The target is a DUF6314 domain-containing protein from Saccharospirillum.

Target sequence: MFELNATELLNYFRGQWRLQREVSDQPAMMGIAEFTDNAVHKYQLDYLEKLSWPGPSGQAIHAQRAYTYRRTDSGLTIDFADGVSAGELFLAFDFTRAHELISHHLCIADHYDGHFVFHSADRFELSFQVVGPHKDYQITTLFDR

Starting minibinder sequence: MEKEVKELLKELRKAYNEDLKLKSYEYDEEKEELKLIAVDSNGKEREAYASQDPFRFQWYIVD

All structures and outcomes described here are computed predictions that have not been verified by measurement.

The first design makes E4D/E11M/E32R in the binder. Glu4 rests against target Val84, Glu11 grazes target Gln64, and Glu32 forms a salt bridge with target Lys135 while lying near target Asp110. The result is predicted to be a poorer binder than the starting design, which remains the running best. No reliable bound arrangement emerges. Reversing the charge beside Lys135 may be costly, but the three effects cannot be separated.

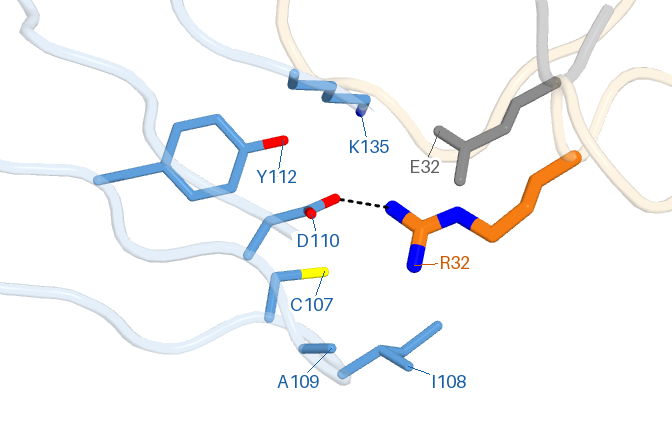
E32R near target Asp110 and Lys135, with the old side chain in gray, the new one in orange and target residues in blue. Dashes in these pictures mark polar contacts in a single prediction; some don't hold up in repeat predictions, and the text doesn't count them.

Consider S51N, on the binder's third strand, where serine makes no lasting contact with the target. Relative to the running best, predicted affinity is neither raised nor lowered. Asparagine also finds no steady partner, which probably explains the indifference, and the mutation is not kept.

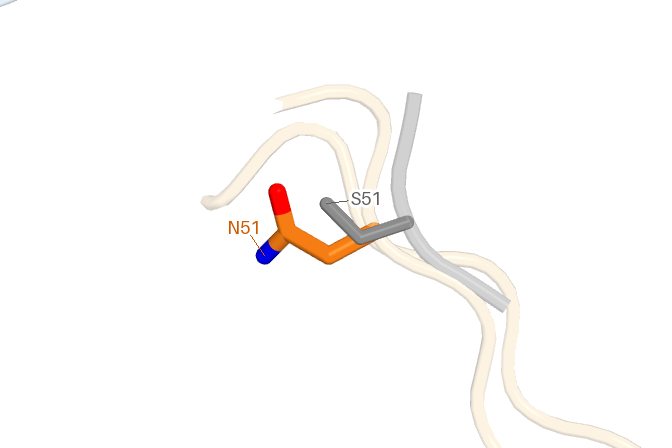
S51N, with no target residue near enough to be drawn.

Next comes K3V/W59V/D63S. Binder Lys3 brushes target Val84, while Trp59 pairs backbones with target Gln64 and leans against it. Binder Asp63 pairs backbones with target Ala60 and touches target His62. Binding is expected to decrease relative to the running best. The complex cannot be modelled with confidence, so no contacts identify the mutation responsible.

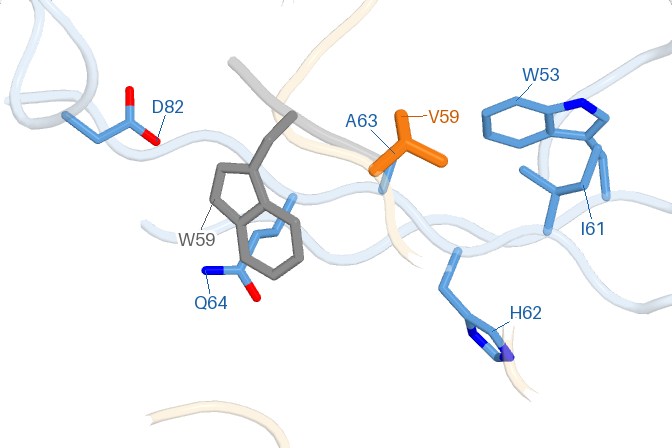
W59V among target His62, Ala63, Gln64 and Asp82.

P54A/F55M/Y60M alters a binder loop and the fourth strand that follows it. Pro54 sits against target Phe80, Phe90 and Tyr112, and Phe55 against target Phe90, Leu91, Tyr112, Phe128 and Ile139. Tyr60 covers target Ile61 and Ala63. Checked in silico, this looks like a wash and is set aside. Binder Ala54 adds backbone hydrogen bonds to target Tyr67 and Tyr112, but Met55 loses Leu91, Met60 only skims the target, and binder Arg56 lets go of target Tyr137. Gains and losses may cancel.

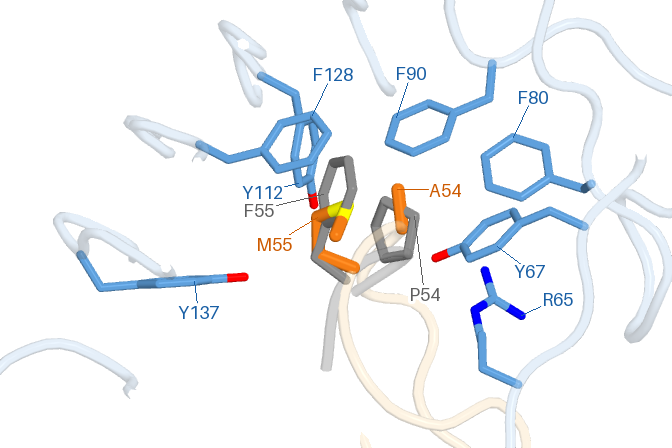
P54A/F55M beside target Tyr67, Phe80, Phe90, Tyr112 and Phe128.

F55W enlarges the binder ring lying in that hydrophobic patch around target Phe90 and Phe128. Predicted binding is on par with the running best, so phenylalanine stays. Tryptophan trades target Leu91 and Phe128 for Val130 and Tyr137, hydrogen bonding to the latter, while binder Phe57 loses some packing. The larger ring seems to redistribute contacts without a net benefit.

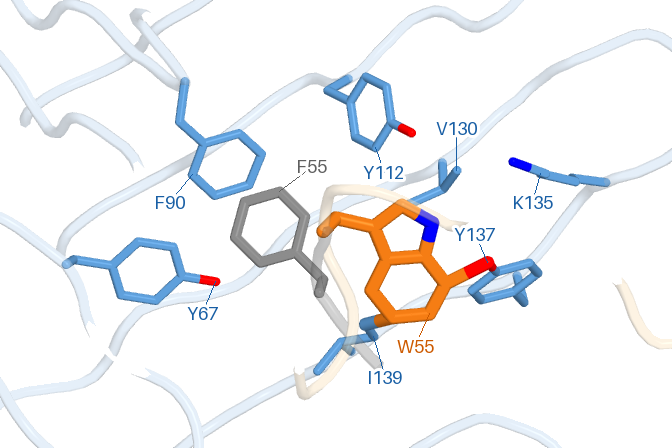
F55W with target Phe90, Tyr112, Val130, Tyr137 and Ile139.

Consider A50Y/F55A/W59F. In the binder, Ala50 has no steady partner, Phe55 occupies the hydrophobic patch, and Trp59 lies along target Gln64. Predicted affinity is raised, and this design becomes the running best. Tyr50 reaches target Gly83 and hydrogen bonds to the backbone of target Val84. Ala55 still touches target Tyr112 and Phe128, and Phe59 keeps Gln64 while adding target Asp82. A new hold on the target's 82–84 loop plausibly helps, although no single mutation can take the credit.

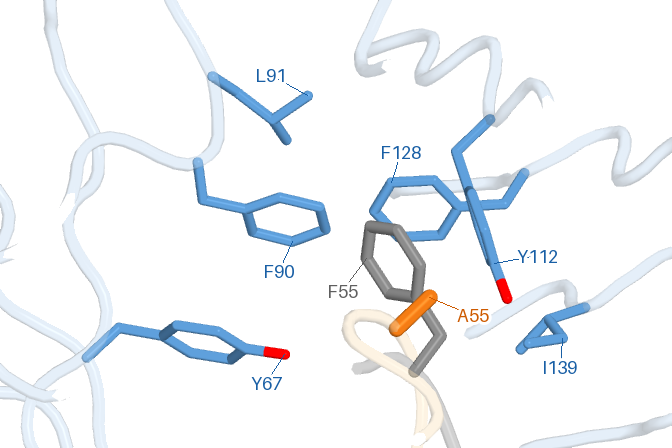
F55A facing target Phe90, Leu91, Tyr112, Phe128 and Ile139.

On this new background, F59I replaces the binder ring that touches target Gln64 and Asp82. Binding is expected to decrease relative to the running best. Isoleucine preserves the backbone pairing but makes neither packing contact, suggesting that a flat ring suits this surface better than a short, branched side chain.

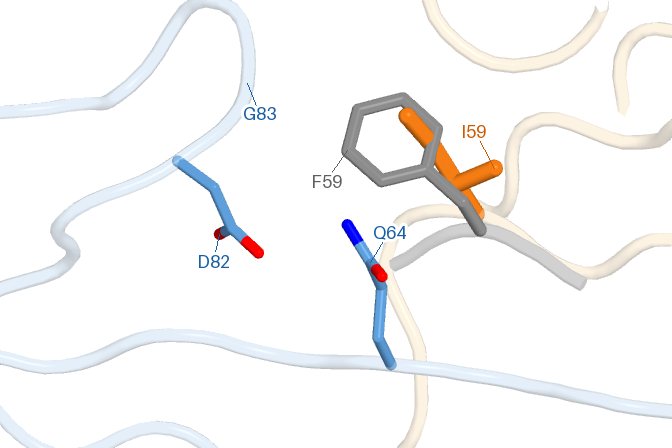
F59I next to target Gln64, Asp82 and Gly83.

D63N removes the side-chain charge of the binder's terminal residue, whose backbone pairs with target Ala60. In silico, it looks like a downgrade. Asparagine keeps the pairing and even gains a hydrogen bond to target His62, while binder Pro54 loses touch with target Cys107. The negative charge may matter, but the local contacts do not explain the drop.

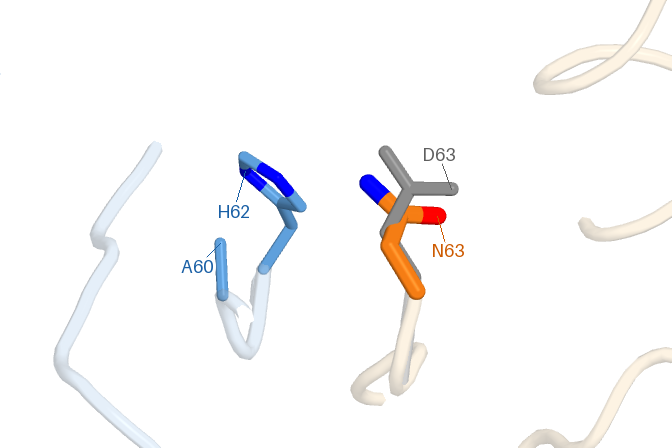
D63N alongside target Ala60 and His62.

E4M/Y50H/I61A changes binder Glu4, which touches target Val84; Tyr50, which holds target Gly83 and Val84; and Ile61, which pairs backbones with target His62 and rests against it. This is predicted to be a far poorer binder than the running best. Its placement on the target is uncertain. Weakening the hold on both a target loop and a target strand could be the cause.

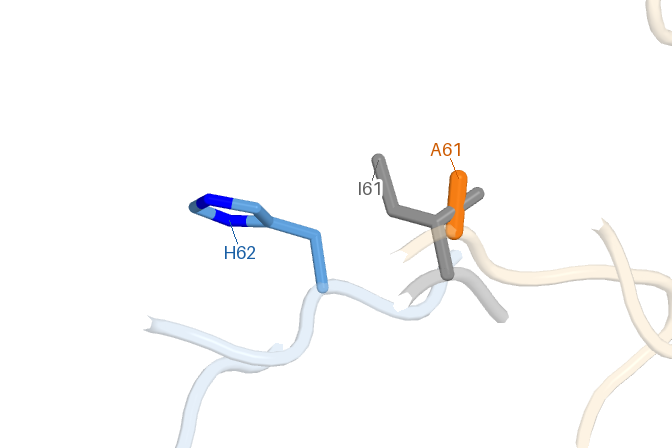
I61A in the binder, opposite target His62.

Consider I61M alone, at that same binder position facing target His62. Relative to the running best, modelled affinity is lowered. The backbone bond survives and binder Asp63 gains a hydrogen bond to His62, but methionine does not rest on the histidine, and binder Pro54 loses target His105. Isoleucine branches close to the backbone and favors strands, so it may support this segment better.

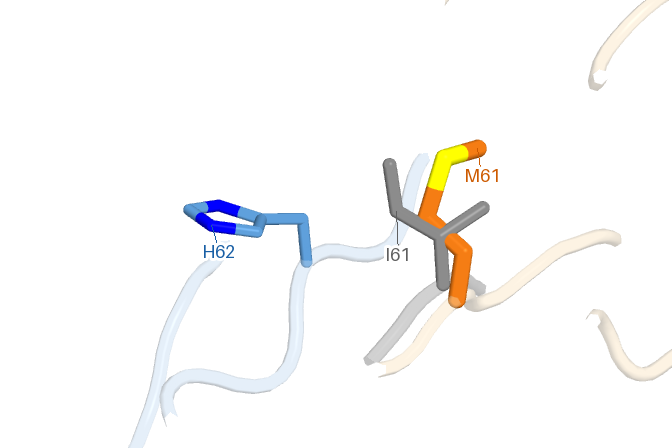
I61M in the binder, beside target His62.

Q58K puts a positive charge on the binder's fourth strand, where Gln58 pairs backbones with target Gln64 and lies against target Arg65, Asp82 and Gly83. Binding is expected to increase greatly, and the mutation joins the running best. Lysine keeps these contacts despite the like charge of Arg65. Binder Glu7 now reaches Gly83, and binder Asp53 gains a backbone hydrogen bond to Arg65. Nearby Asp82 may offset the repulsion, although no salt bridge is seen.

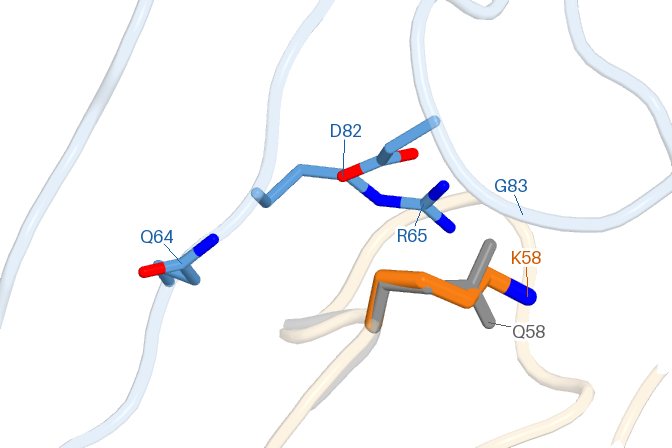
Q58K among target Gln64, Arg65, Asp82 and Gly83.

F59Y/Y60E/V62I changes three residues on that binder strand: Phe59 touches target Gln64 and Asp82, Tyr60 touches target Ala63, and Val62 touches target Gln59. Checked computationally, it looks like a severe downgrade. No dependable complex is obtained. Placing glutamate against a nonpolar surface is a reasonable suspect, but the other two mutations could contribute.

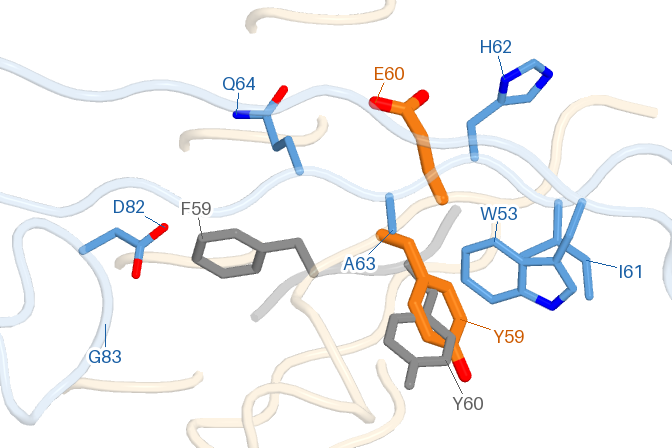
F59Y/Y60E near target Trp53, Ile61, Ala63, Gln64 and Asp82.

A55L enlarges the binder alanine that touches target Tyr112 and Phe128. The prediction is a much poorer binder than the running best. Leucine adds target Phe90, yet binder Glu11 and Asp53 lose hydrogen bonds to target Gln64 and Arg65, and binder Pro54 loses target His105. Leucine may shift how the loop sits in this background. Size alone is an incomplete explanation, since the starting design accommodates both phenylalanine and tryptophan.

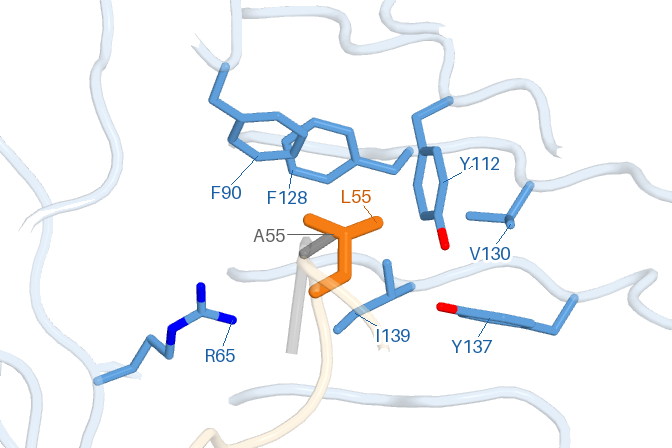
A55L with target Arg65, Phe90, Tyr112 and Phe128.

Consider Y60M by itself, where the binder's tyrosine now rests only on target Ala63. Predicted affinity is raised, and methionine is carried forward in the running best. It contacts target Trp53, Ile61 and Ala63, while binder Phe57 gives up target Met29 and Trp53. A flexible, nonpolar chain probably fits this patch more closely. The same mutation makes little contact within P54A/F55M/Y60M, so its value appears to depend on the surrounding sequence.

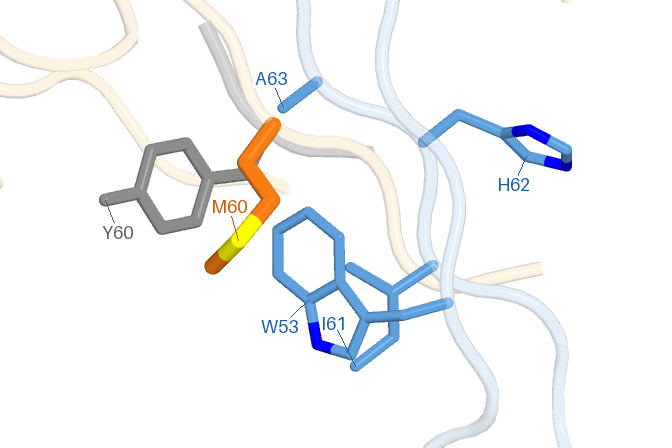
Y60M against target Trp53, Ile61, His62 and Ala63.

K58H replaces the binder lysine lying against target Arg65, Asp82 and Gly83. Binding is expected to fall sharply relative to the running best. Histidine keeps those neighbors and hydrogen bonds to the Gly83 backbone, but binder Tyr50 loses its hold on target Gly83 and Val84, and binder Glu11 loses its bond to target Gln64. The ring seems to win a local bond at the expense of others.

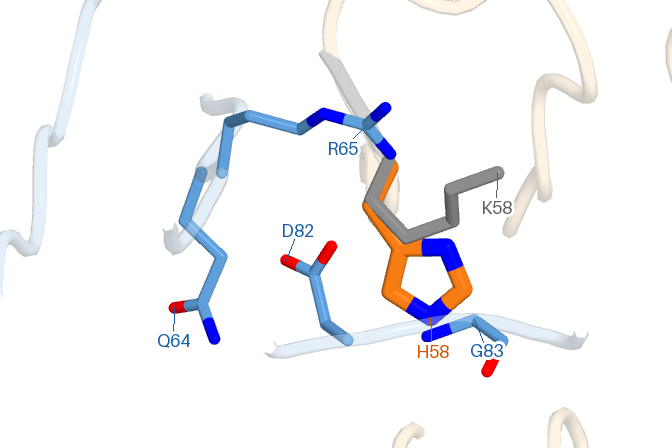
K58H beside target Gln64, Arg65, Asp82 and Gly83.

F59I is now tried with Lys58 and Met60 in place, where binder Phe59 meets target Gln64 through both backbone pairing and packing. In silico, it looks like a step down. This time isoleucine retains both interactions and contacts are gained elsewhere, so the contacts do not account for the result. Two backgrounds nevertheless agree in favoring phenylalanine.

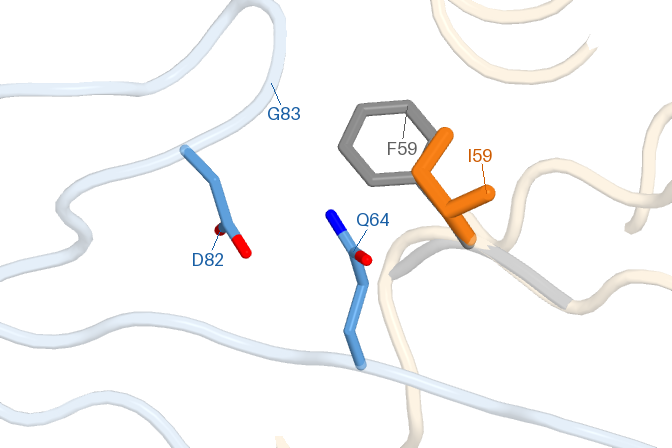
F59I with target Gln64, Asp82 and Gly83 nearby.

R56A trims a binder loop arginine that lies on target Val23 and Tyr137 and makes a backbone hydrogen bond to target Arg65. The design is predicted to be on par with the running best and is not adopted. Alanine loses the packing but keeps the backbone bond, which suggests that the long side chain contributes little.

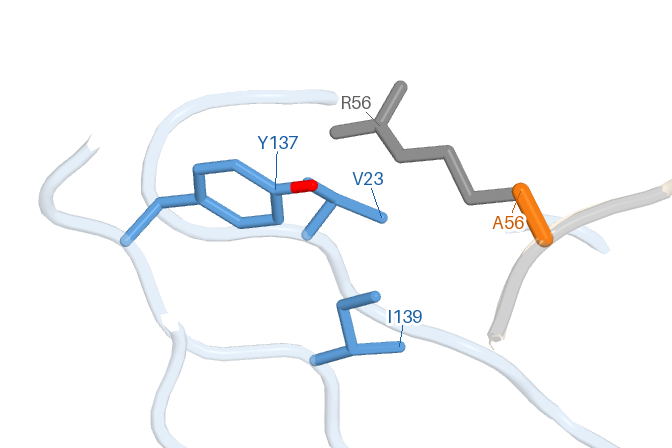
R56A near target Val23, Tyr137 and Ile139.

Consider F57Q, in the same binder loop, where phenylalanine now touches only target Ala63. Computed affinity is essentially unchanged, and phenylalanine is retained. Glutamine contacts target Leu51 and Ala63, while binder Met60 loses target Ile61. An aromatic ring appears unnecessary here in this background.

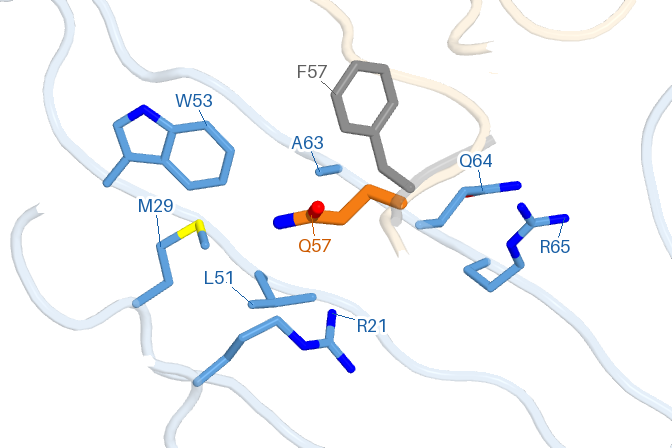
F57Q among target Met29, Leu51, Trp53 and Ala63.

R56K keeps the positive charge of the binder arginine that rests on target Val23 and Tyr137. Binding is expected to stay level with the running best, which keeps its arginine. Lysine touches target Tyr137 and Ile139 and preserves the backbone bond to target Arg65. Arginine, alanine and lysine all share that bond, so the backbone probably matters more than the side chain.

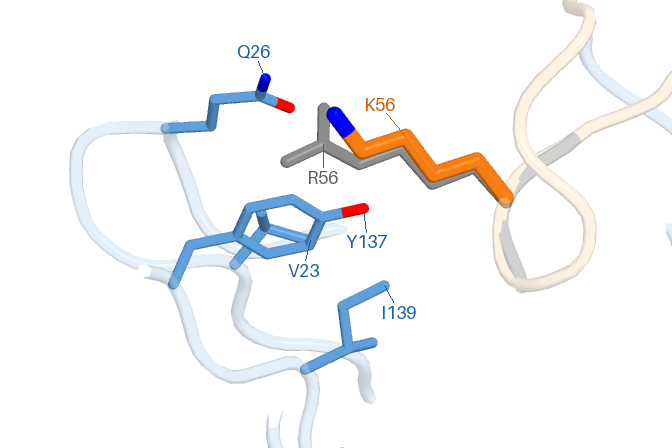
R56K next to target Val23, Gln26, Tyr137 and Ile139.

The best design overall carries A50Y/F55A/Q58K/W59F/Y60M. It is predicted to bind far better than the starting design, and its interface is modelled with confidence.

Final sequence: MEKEVKELLKELRKAYNEDLKLKSYEYDEEKEELKLIAVDSNGKEREAYYSQDPARFKFMIVD

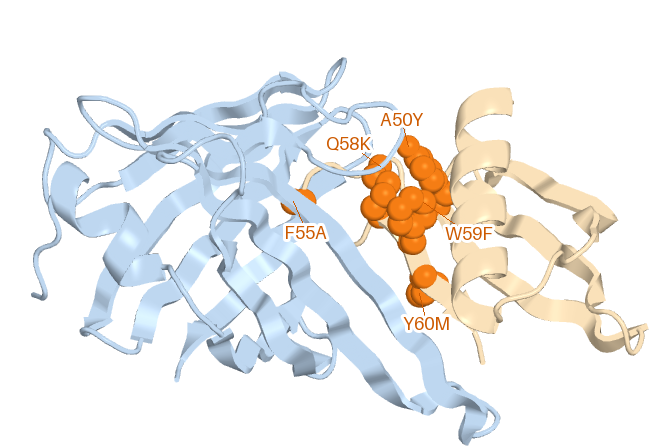
The whole final complex, with the target in pale blue, the binder in pale orange and the side chains of A50Y/F55A/Q58K/W59F/Y60M as orange spheres.

The predictions favor a binder whose residues 58–63 pair backbones with target Ala60, His62 and Gln64. Single mutations along this stretch support lysine at 58 near the target's 82–84 loop, a phenylalanine ring at 59 over Gln64, and flexible, nonpolar methionine at 60 against target Trp53, Ile61 and Ala63. They also support branched isoleucine at binder position 61 and acidic aspartate at 63.

The preceding binder loop supplies a second anchor, with Asp53 hydrogen bonding to target Tyr112 and Tyr137, and Pro54 and a small Ala55 lying in the aromatic patch. Binder Tyr50 holds target Gly83 and Val84, although its benefit is seen only together with F55A/W59F. Binder positions 56 and 57 tolerate the replacements tried.

The predictions argue most strongly against the single mutations A55L and K58H, and also against F59I, I61M and D63N. The combinations E4M/Y50H/I61A and F59Y/Y60E/V62I are strongly disfavored as well. An added contact or hydrogen bond is not enough to raise predicted affinity, particularly when existing contacts are lost elsewhere.